The binder covers a mostly helical surface of a bacterial DNA-binding prophage protein, where hydrophobic side chains lie among acidic and basic ones. The binder is a nanobody, numbered sequentially along its chain rather than by an antibody convention. Every structure and binding effect here is computed, not measured.

Target sequence: MGLTKDFRQTVQARAARDPAFRRALFQEAVQTLLQGDIDAGRAAIRDYINATLGFEKLSAALGRPQKSLMRMFGPGGNPTAENLLGVIGVLQVKTGVHLEVRAVADAA

Starting nanobody: QLQLVESGGGLVQAGGSLRLSCTASGSAYQMGWFRQGPGKEREFVAVISKLGRVTYYVDSVKGRFTISRDNAKNTLYLQMNSLKSEDTAVYYCAATPYSDYDNWYWGKGTRVTVSS

The two are predicted to dock like this:
């Protein structure tokens, strides 16, 4: 499966050099969570962490064990809202992507 | 196990268009298209994120191919325009489950032949 590894490395390289791509990754993850697809949203946050900061630096920033953070976003993880939102907060600061929320009406 | 069934392949003249479809047996996280041309290794063509906000294309198809997905139908699409003979290949649908996004599941492929 060299194709999968090459693709992941390509995504990581682009996230490092392309702020718009990095913003799109983070928007994807948070919007997925807001739509209630928590499994997909946690996977997308894990992808974002792996493409940007990495779990080692995230662990240092939060003062939490790296394995605990990896479980939070891994299969079967069930983080509290406090922990999930705390991670999203740190990611905004550490990756330089600041999210704003707009409420839009369904009317035309 | 996630099962993927491609359709829409066929014979088409150069400059023509073709739309490939792939139906997944259940929810997938990432989805994409890969292809293997005659005598060549399998290469990635396009990948799309769950919500479609992030797409990725190999340089040789940019501007000609469009990937999309319909999550309500568990279906992935590839619109192929301005086809060239170099696009002749078996096209494979691929997807990852939520639990292991390094583990791509593959369809059996659909053949696209572009004639001069």

Each round mutates the baseline, the best design so far, and only an improvement replaces it.

Does G52Y leave the nanobody binding better or worse than the starting baseline? Far worse, by prediction. The binder's G52, in CDR2, only grazes target E28, and with tyrosine there the nanobody cannot be placed with confidence. There may be no room for a ring, though no reliable new contacts are available to confirm it.

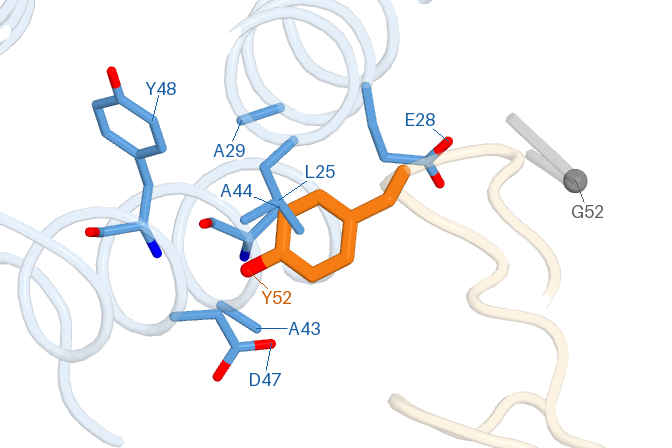
G52Y laid onto the earlier design's pose near target L25, E28, A44 and D47, with the old side chain gray, the new one orange and target residues blue. These views use one predicted model apiece and draw its polar contacts as dashes; a bond that most other predictions lack is treated as absent in the text.

Should we expect Y29N to leave binding intact, or change it? Change it, much for the worse, in the model. In CDR1, Y29 lies against target A43, A44 and D47 and hydrogen bonds to D47 and the A44 backbone. The asparagine variant has no trustworthy placement. Its short amide probably cannot replace a ring that covers small alanines while delivering a hydroxyl to polar partners.

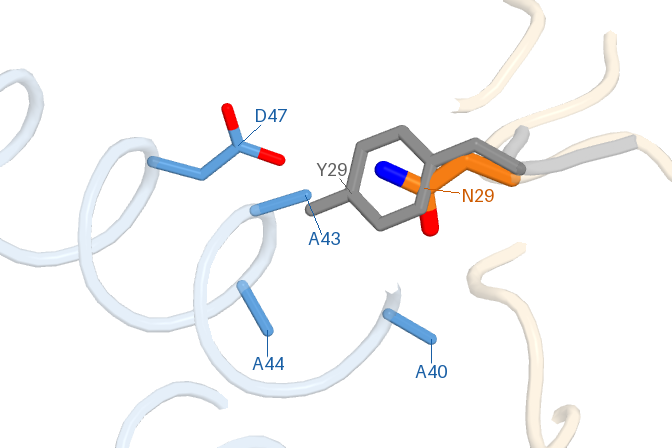
Y29N beside target A40, A43, A44 and D47.

Would R53Y tighten or loosen the grip on the target? Tighten it, the prediction says, and Y53 joins the baseline. Both side chains rest on target Q27 and E28, with a backbone hydrogen bond to E28, but tyrosine packs against target Q31 where arginine hydrogen bonds to it. A flat ring may cover this helix face better. Among other shifts, the backbone of binder T55 gains a bond to target R14.

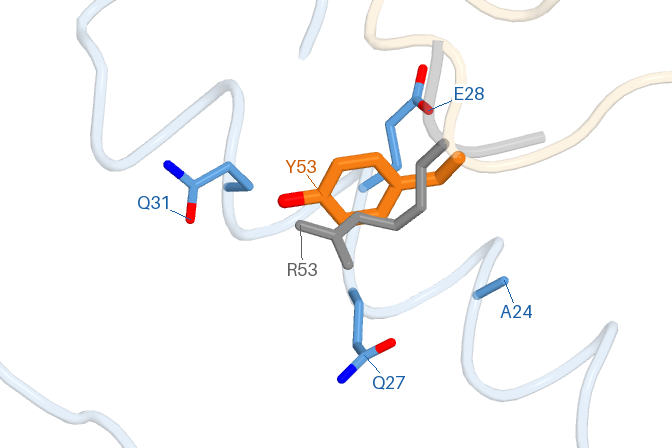
R53Y beside target Q27, E28 and Q31.

Is it true, as a colleague suspects, that Y53R/D102N binds more poorly than the baseline? Yes, predicted binding is weaker. Arginine gives up the packing on target Q31, while in CDR3, N102 trades salt bridges with target R8 and R46 for a hydrogen bond to R8. Undoing the previous gain could be explanation enough, so the cost of losing the charge is unclear.

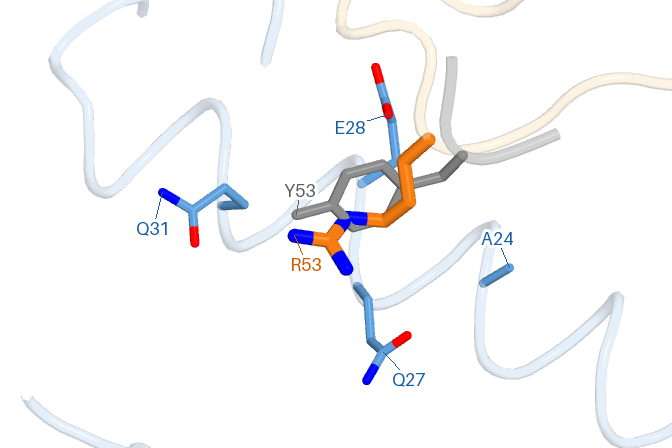
Y53R beside target Q27, E28 and Q31.

Is binding better or worse with K50Y/Y101S? Better, as modelled, and both mutations are carried forward. K50 offers only a backbone bond to target E28, whereas Y50 lies against target T32, D37 and A40 and hydrogen bonds to D37. S101 gives up the old ring's contacts with target A43 and F73 to P75, but hydrogen bonds to target R46 and D47. Either mutation, or both, could supply the gain.

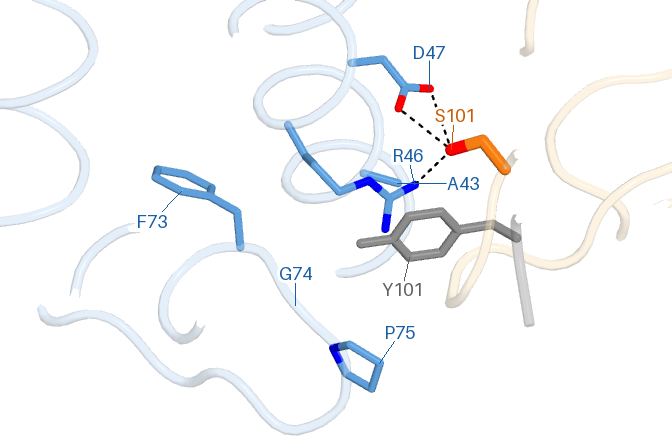
Y101S among target A43, R46, D47 and P75.

Should T96N/S99K leave binding as it is? No, it is expected to weaken it. Binder position 96 has no lasting contact with the target either way. K99 still touches target P75 but lacks the backbone hydrogen bond from S99 to target R46, and binder W104 leaves target F7. Those losses may matter, as may an effect of N96 on the shape of CDR3.

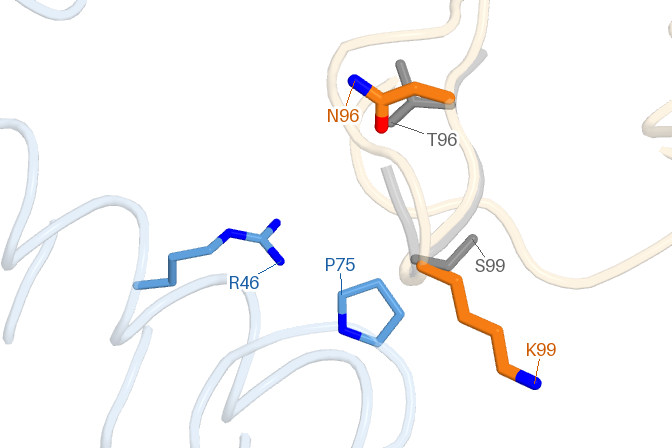
T96N/S99K with target R46 and P75.

Would S49G/Y56A strengthen or slacken the hold? Slacken it, by prediction. G49 loses serine's hydrogen bond to target E28. Y56 covers a hydrophobic patch of target F7, V11 and F21, while alanine merely brushes target T10. Both mutations strip away contacts, and their shares of the loss cannot be separated.

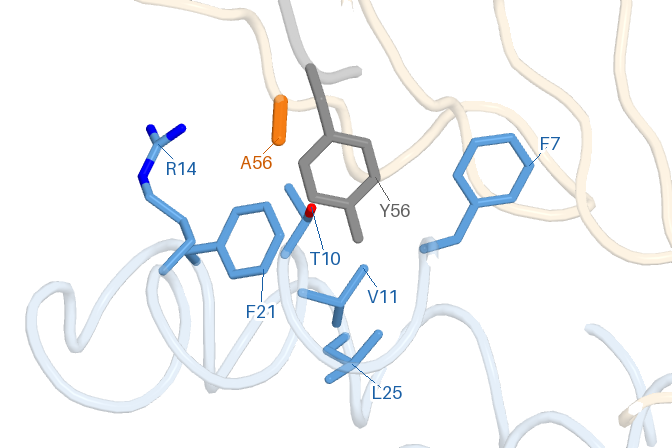
Y56A over target F7, T10, V11 and F21.

A colleague thinks V54E/D102E binds less well than the baseline; do you agree? The prediction does, by a wide margin. V54 nestles against target F21, A24 and L25, and glutamate loses L25 while bringing a charge into this oily spot. E102 keeps the salt bridge to target R8, which makes V54E the likelier cause, though it is not tested alone.

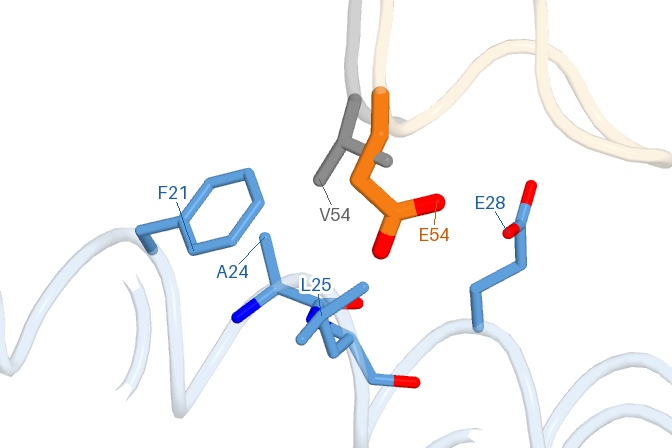
V54E against target F21, A24 and L25.

Does Y98P/S99K bind better or worse than the baseline? Better, in the model, and both mutations stay. P98 preserves tyrosine's packing on target D39 and A40. The backbone bonds from both positions to target R46 disappear, and K99 forms a salt bridge with target D39 in place of serine's contact with target P75. The same lysine makes no such bridge alongside T96N, so proline may set the loop to aim it at the acid.

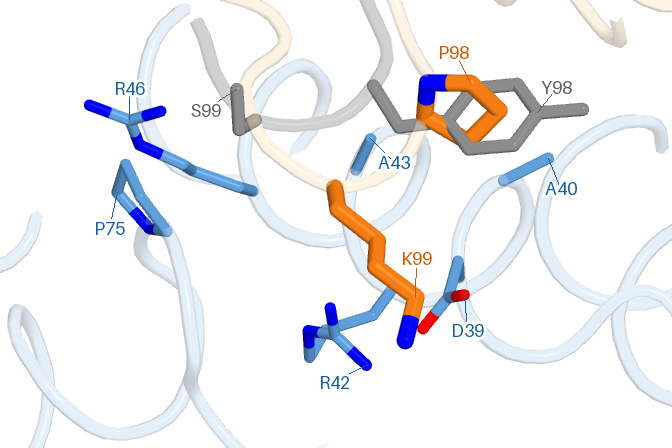
Y98P/S99K near target D39, A40, R46 and P75.

Should we expect Y29L/D102I to preserve binding or alter it? Alter it, with a large predicted loss. L29 reaches only target A40, giving up tyrosine's packing and hydrogen bonds at target A43, A44 and D47. I102 loses the salt bridge to target R46 and finds no steady partner. Both may contribute, and the result fits the earlier loss with Y29N.

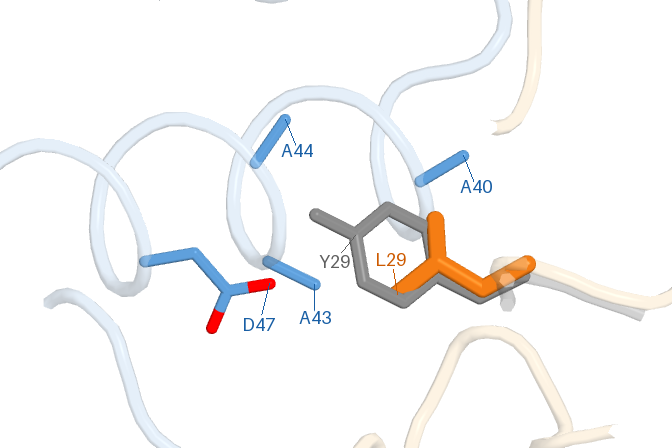
Y29L beside target A40, A43, A44 and D47.

Would Y56M tighten or loosen the grip? Likely neither: computed binding is about equal, and the baseline keeps Y56. Methionine covers target F7, V11 and F21 as tyrosine does, and adds target T10. A flexible hydrophobic chain can apparently stand in for the ring here.

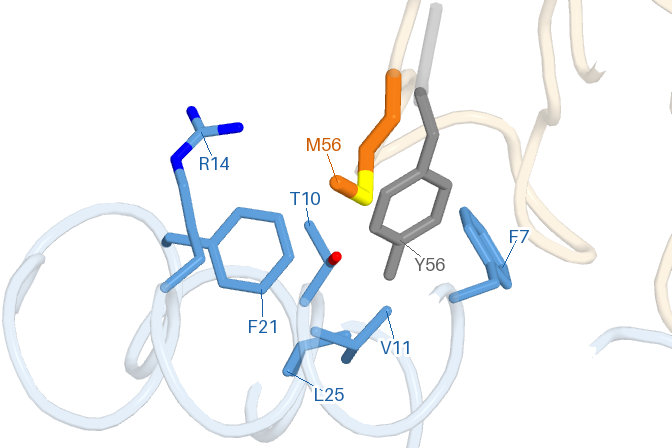
Y56M over target F7, T10, V11 and F21.

Is it fair to suspect that T55Y binds more poorly than the baseline? Yes, by prediction. Y55 keeps the backbone bond to target R14 and adds packing on target F7, F21 and L25. However, binder G52 and Y53 lose their backbone bonds to target E28, and Y53 leaves target Q27. Fitting the new ring seems to displace CDR2, so a local gain can cost more next door.

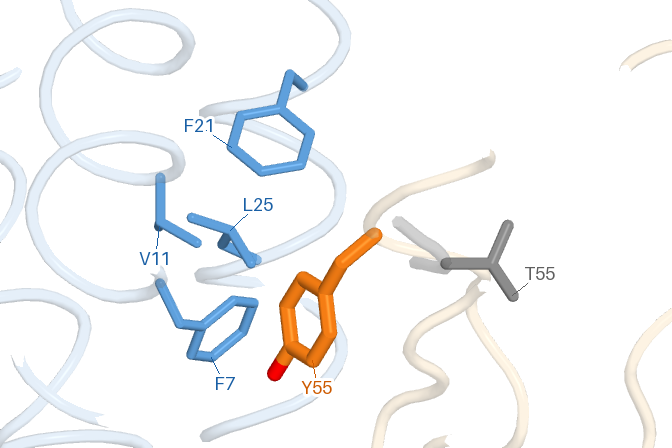
T55Y among target F7, V11, F21 and L25.

Does Y56L/P98W leave binding better or worse? Worse, as computed. L56 holds target F7 and F21 but loses V11. W98 keeps target D39 and exchanges A40 for P75, while binder Y29 loses its packing on target A40 and A44. The bulky tryptophan may disturb its neighbors, but neither mutation is isolated.

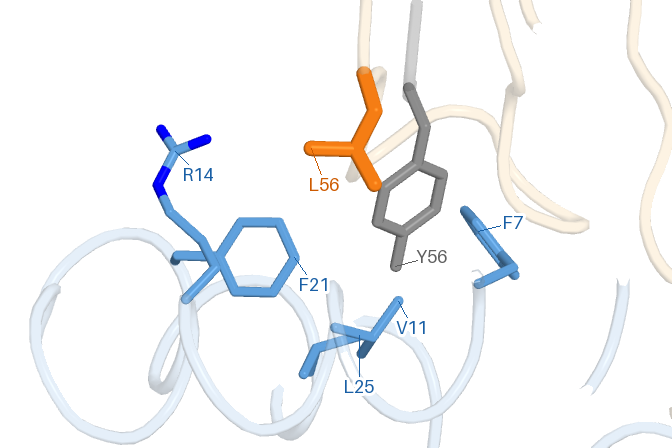
Y56L over target F7, V11 and F21.

Should Y56Q change binding or leave it intact? Leave it about intact, the model suggests, so the baseline stands. Glutamine keeps target F7, loses V11 and F21, and hydrogen bonds to target R14, while binder D102 gains a salt bridge to target R8. These polar contacts may offset the lost packing.

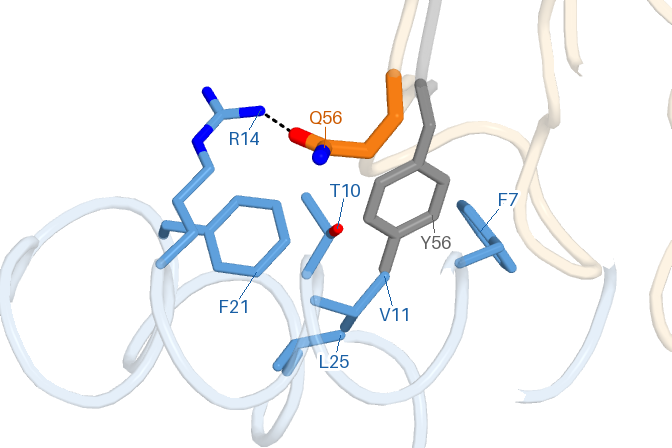
Y56Q near target F7, V11, R14 and F21.

Would L51Y/P98L firm up or loosen the hold? Loosen it greatly, by prediction. Y51 retains leucine's contacts with target E28, Q31 and T32 and adds hydrogen bonds to target Q35 and D37, but binder Y50 loses its own bond to D37. L98 keeps target A40 and lets go of D39. These exchanges do not readily explain so large a drop.

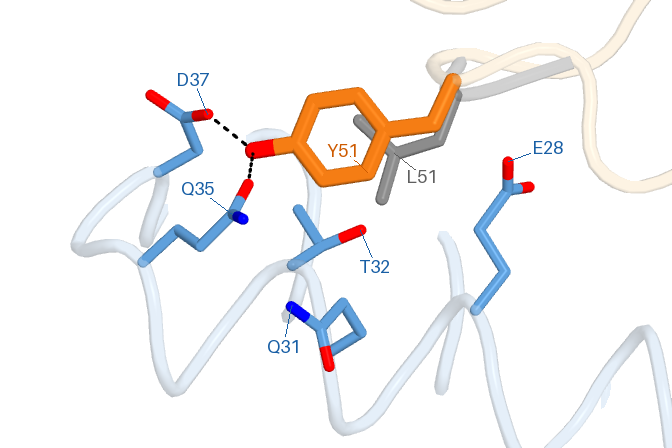
L51Y beside target E28, Q31, T32, Q35 and D37.

Is it true, as a colleague supposes, that L51F binds less well than the baseline? Yes, far less well in the model. Phenylalanine keeps target E28 and T32 but loses Q31. Further off, binder Y53 leaves target Q27, and binder Y56 leaves target V11 and F21. Both variants with a ring at position 51 fare badly, which suggests that leucine's branched shape suits this helix.

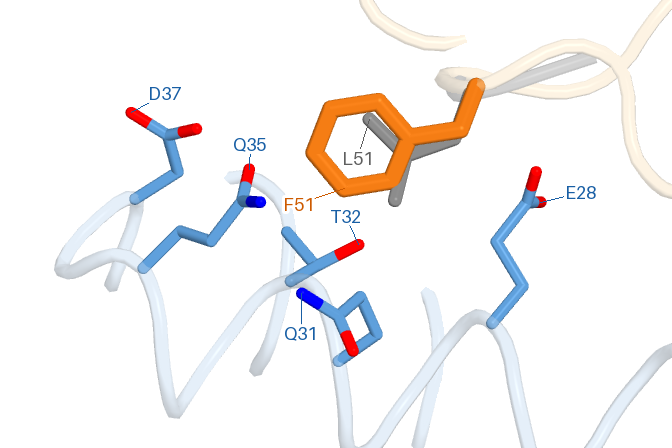
L51F beside target E28, Q31 and T32.

Is Y50Q/K99H better or worse at binding than the baseline? Worse, by prediction. Q50 only skims target T32, D37 and A40, where tyrosine packs, and the hydrogen bond to D37 is gone. Histidine, shorter than lysine and mostly uncharged, loses the salt bridge to target D39. Both mutations probably weaken the hold on this acidic stretch.

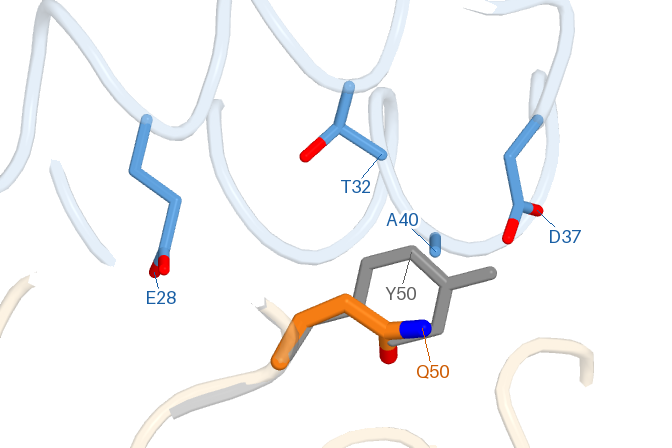
Y50Q near target E28, T32, D37 and A40.

Should we expect binding to come through L51N/K99I unchanged? No, its computed strength falls sharply. N51 swaps leucine's packing on target Q31 and T32 for hydrogen bonds to T32 and Q35, and I99 cannot form the salt bridge to target D39. Surface hydrogen bonds compete with water and may be poor compensation, though the two mutations cannot be weighed separately.

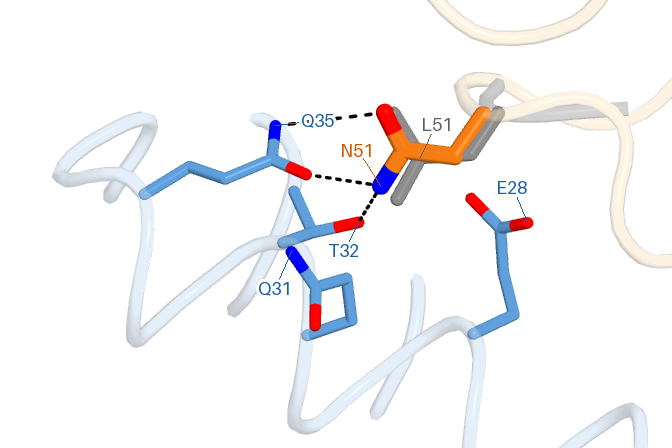
L51N beside target E28, Q31, T32 and Q35.

Would Q30N/W104N tighten or loosen the grip? Loosen it, the prediction says. N30 settles against target F7, which Q30 hardly reaches. N104 replaces tryptophan's packing on target T4 with contacts at target G2 and L3 and hydrogen bonds to L3 and T4. Binder Y56 meanwhile shifts from target F7 to T10. That shift or the loss of the large ring may outweigh the additions, but the contacts leave the cause uncertain.

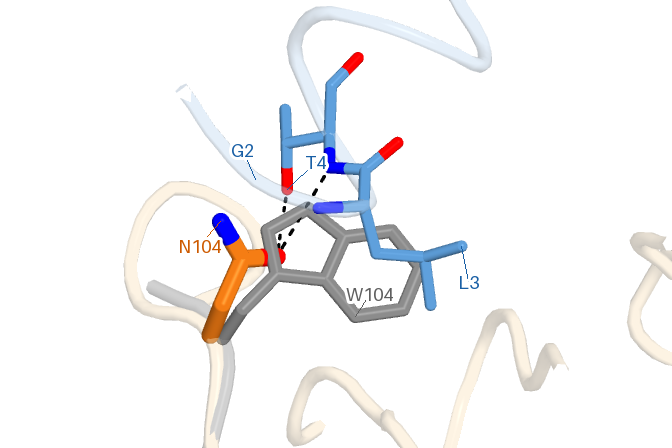
W104N beside target G2, L3 and T4.

The best design overall carries K50Y/R53Y/Y98P/S99K/Y101S. It is predicted to bind far better than the starting nanobody, with a confidently modelled interface.

Final nanobody: QLQLVESGGGLVQAGGSLRLSCTASGSAYQMGWFRQGPGKEREFVAVISYLGYVTYYVDSVKGRFTISRDNAKNTLYLQMNSLKSEDTAVYYCAATPPKDSDNWYWGKGTRVTVSS

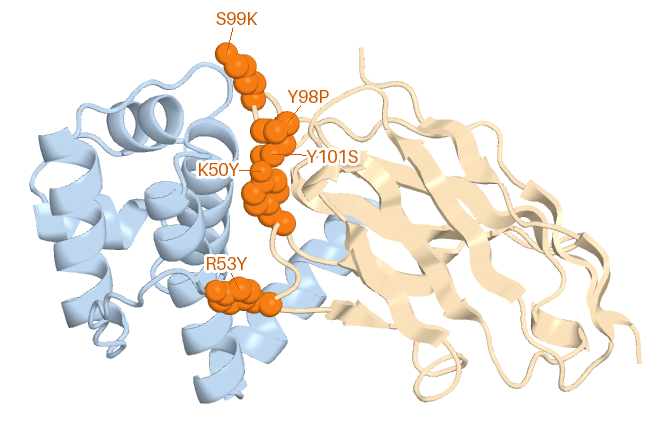
The whole final complex, with the target pale blue, the binder pale orange and the side chains that differ from the start as orange spheres.

Against this target, the predictions favor tyrosine at binder position 29, covering target A40, A43 and A44 and hydrogen bonding to D47. They favor a CDR2 that surrounds target E28 with hydrogen bonds from S49 and the backbone of positions 51 to 53, with leucine at 51, glycine at 52 and tyrosine at 53. The target's acidic D37 and D39 are well met by binder Y50 and by K99 next to P98, although these, like the small S101, come from paired mutations.

On the target's hydrophobic patch around F7 and F21, the predictions lean toward a nonpolar residue such as valine at binder position 54. Binder position 56 is more forgiving, with tyrosine, methionine and glutamine about equal. The best design also keeps D102 paired with target R46 and W104 against target T4, though neither is tested alone.

The predictions disfavor aromatic rings at binder positions 51, 52 and 55, smaller replacements for Y29, and probably a charge at 54 or the loss of lysine at 99. Extra contacts do not ensure better predicted binding, so judge each mutation also by what its neighbors lose.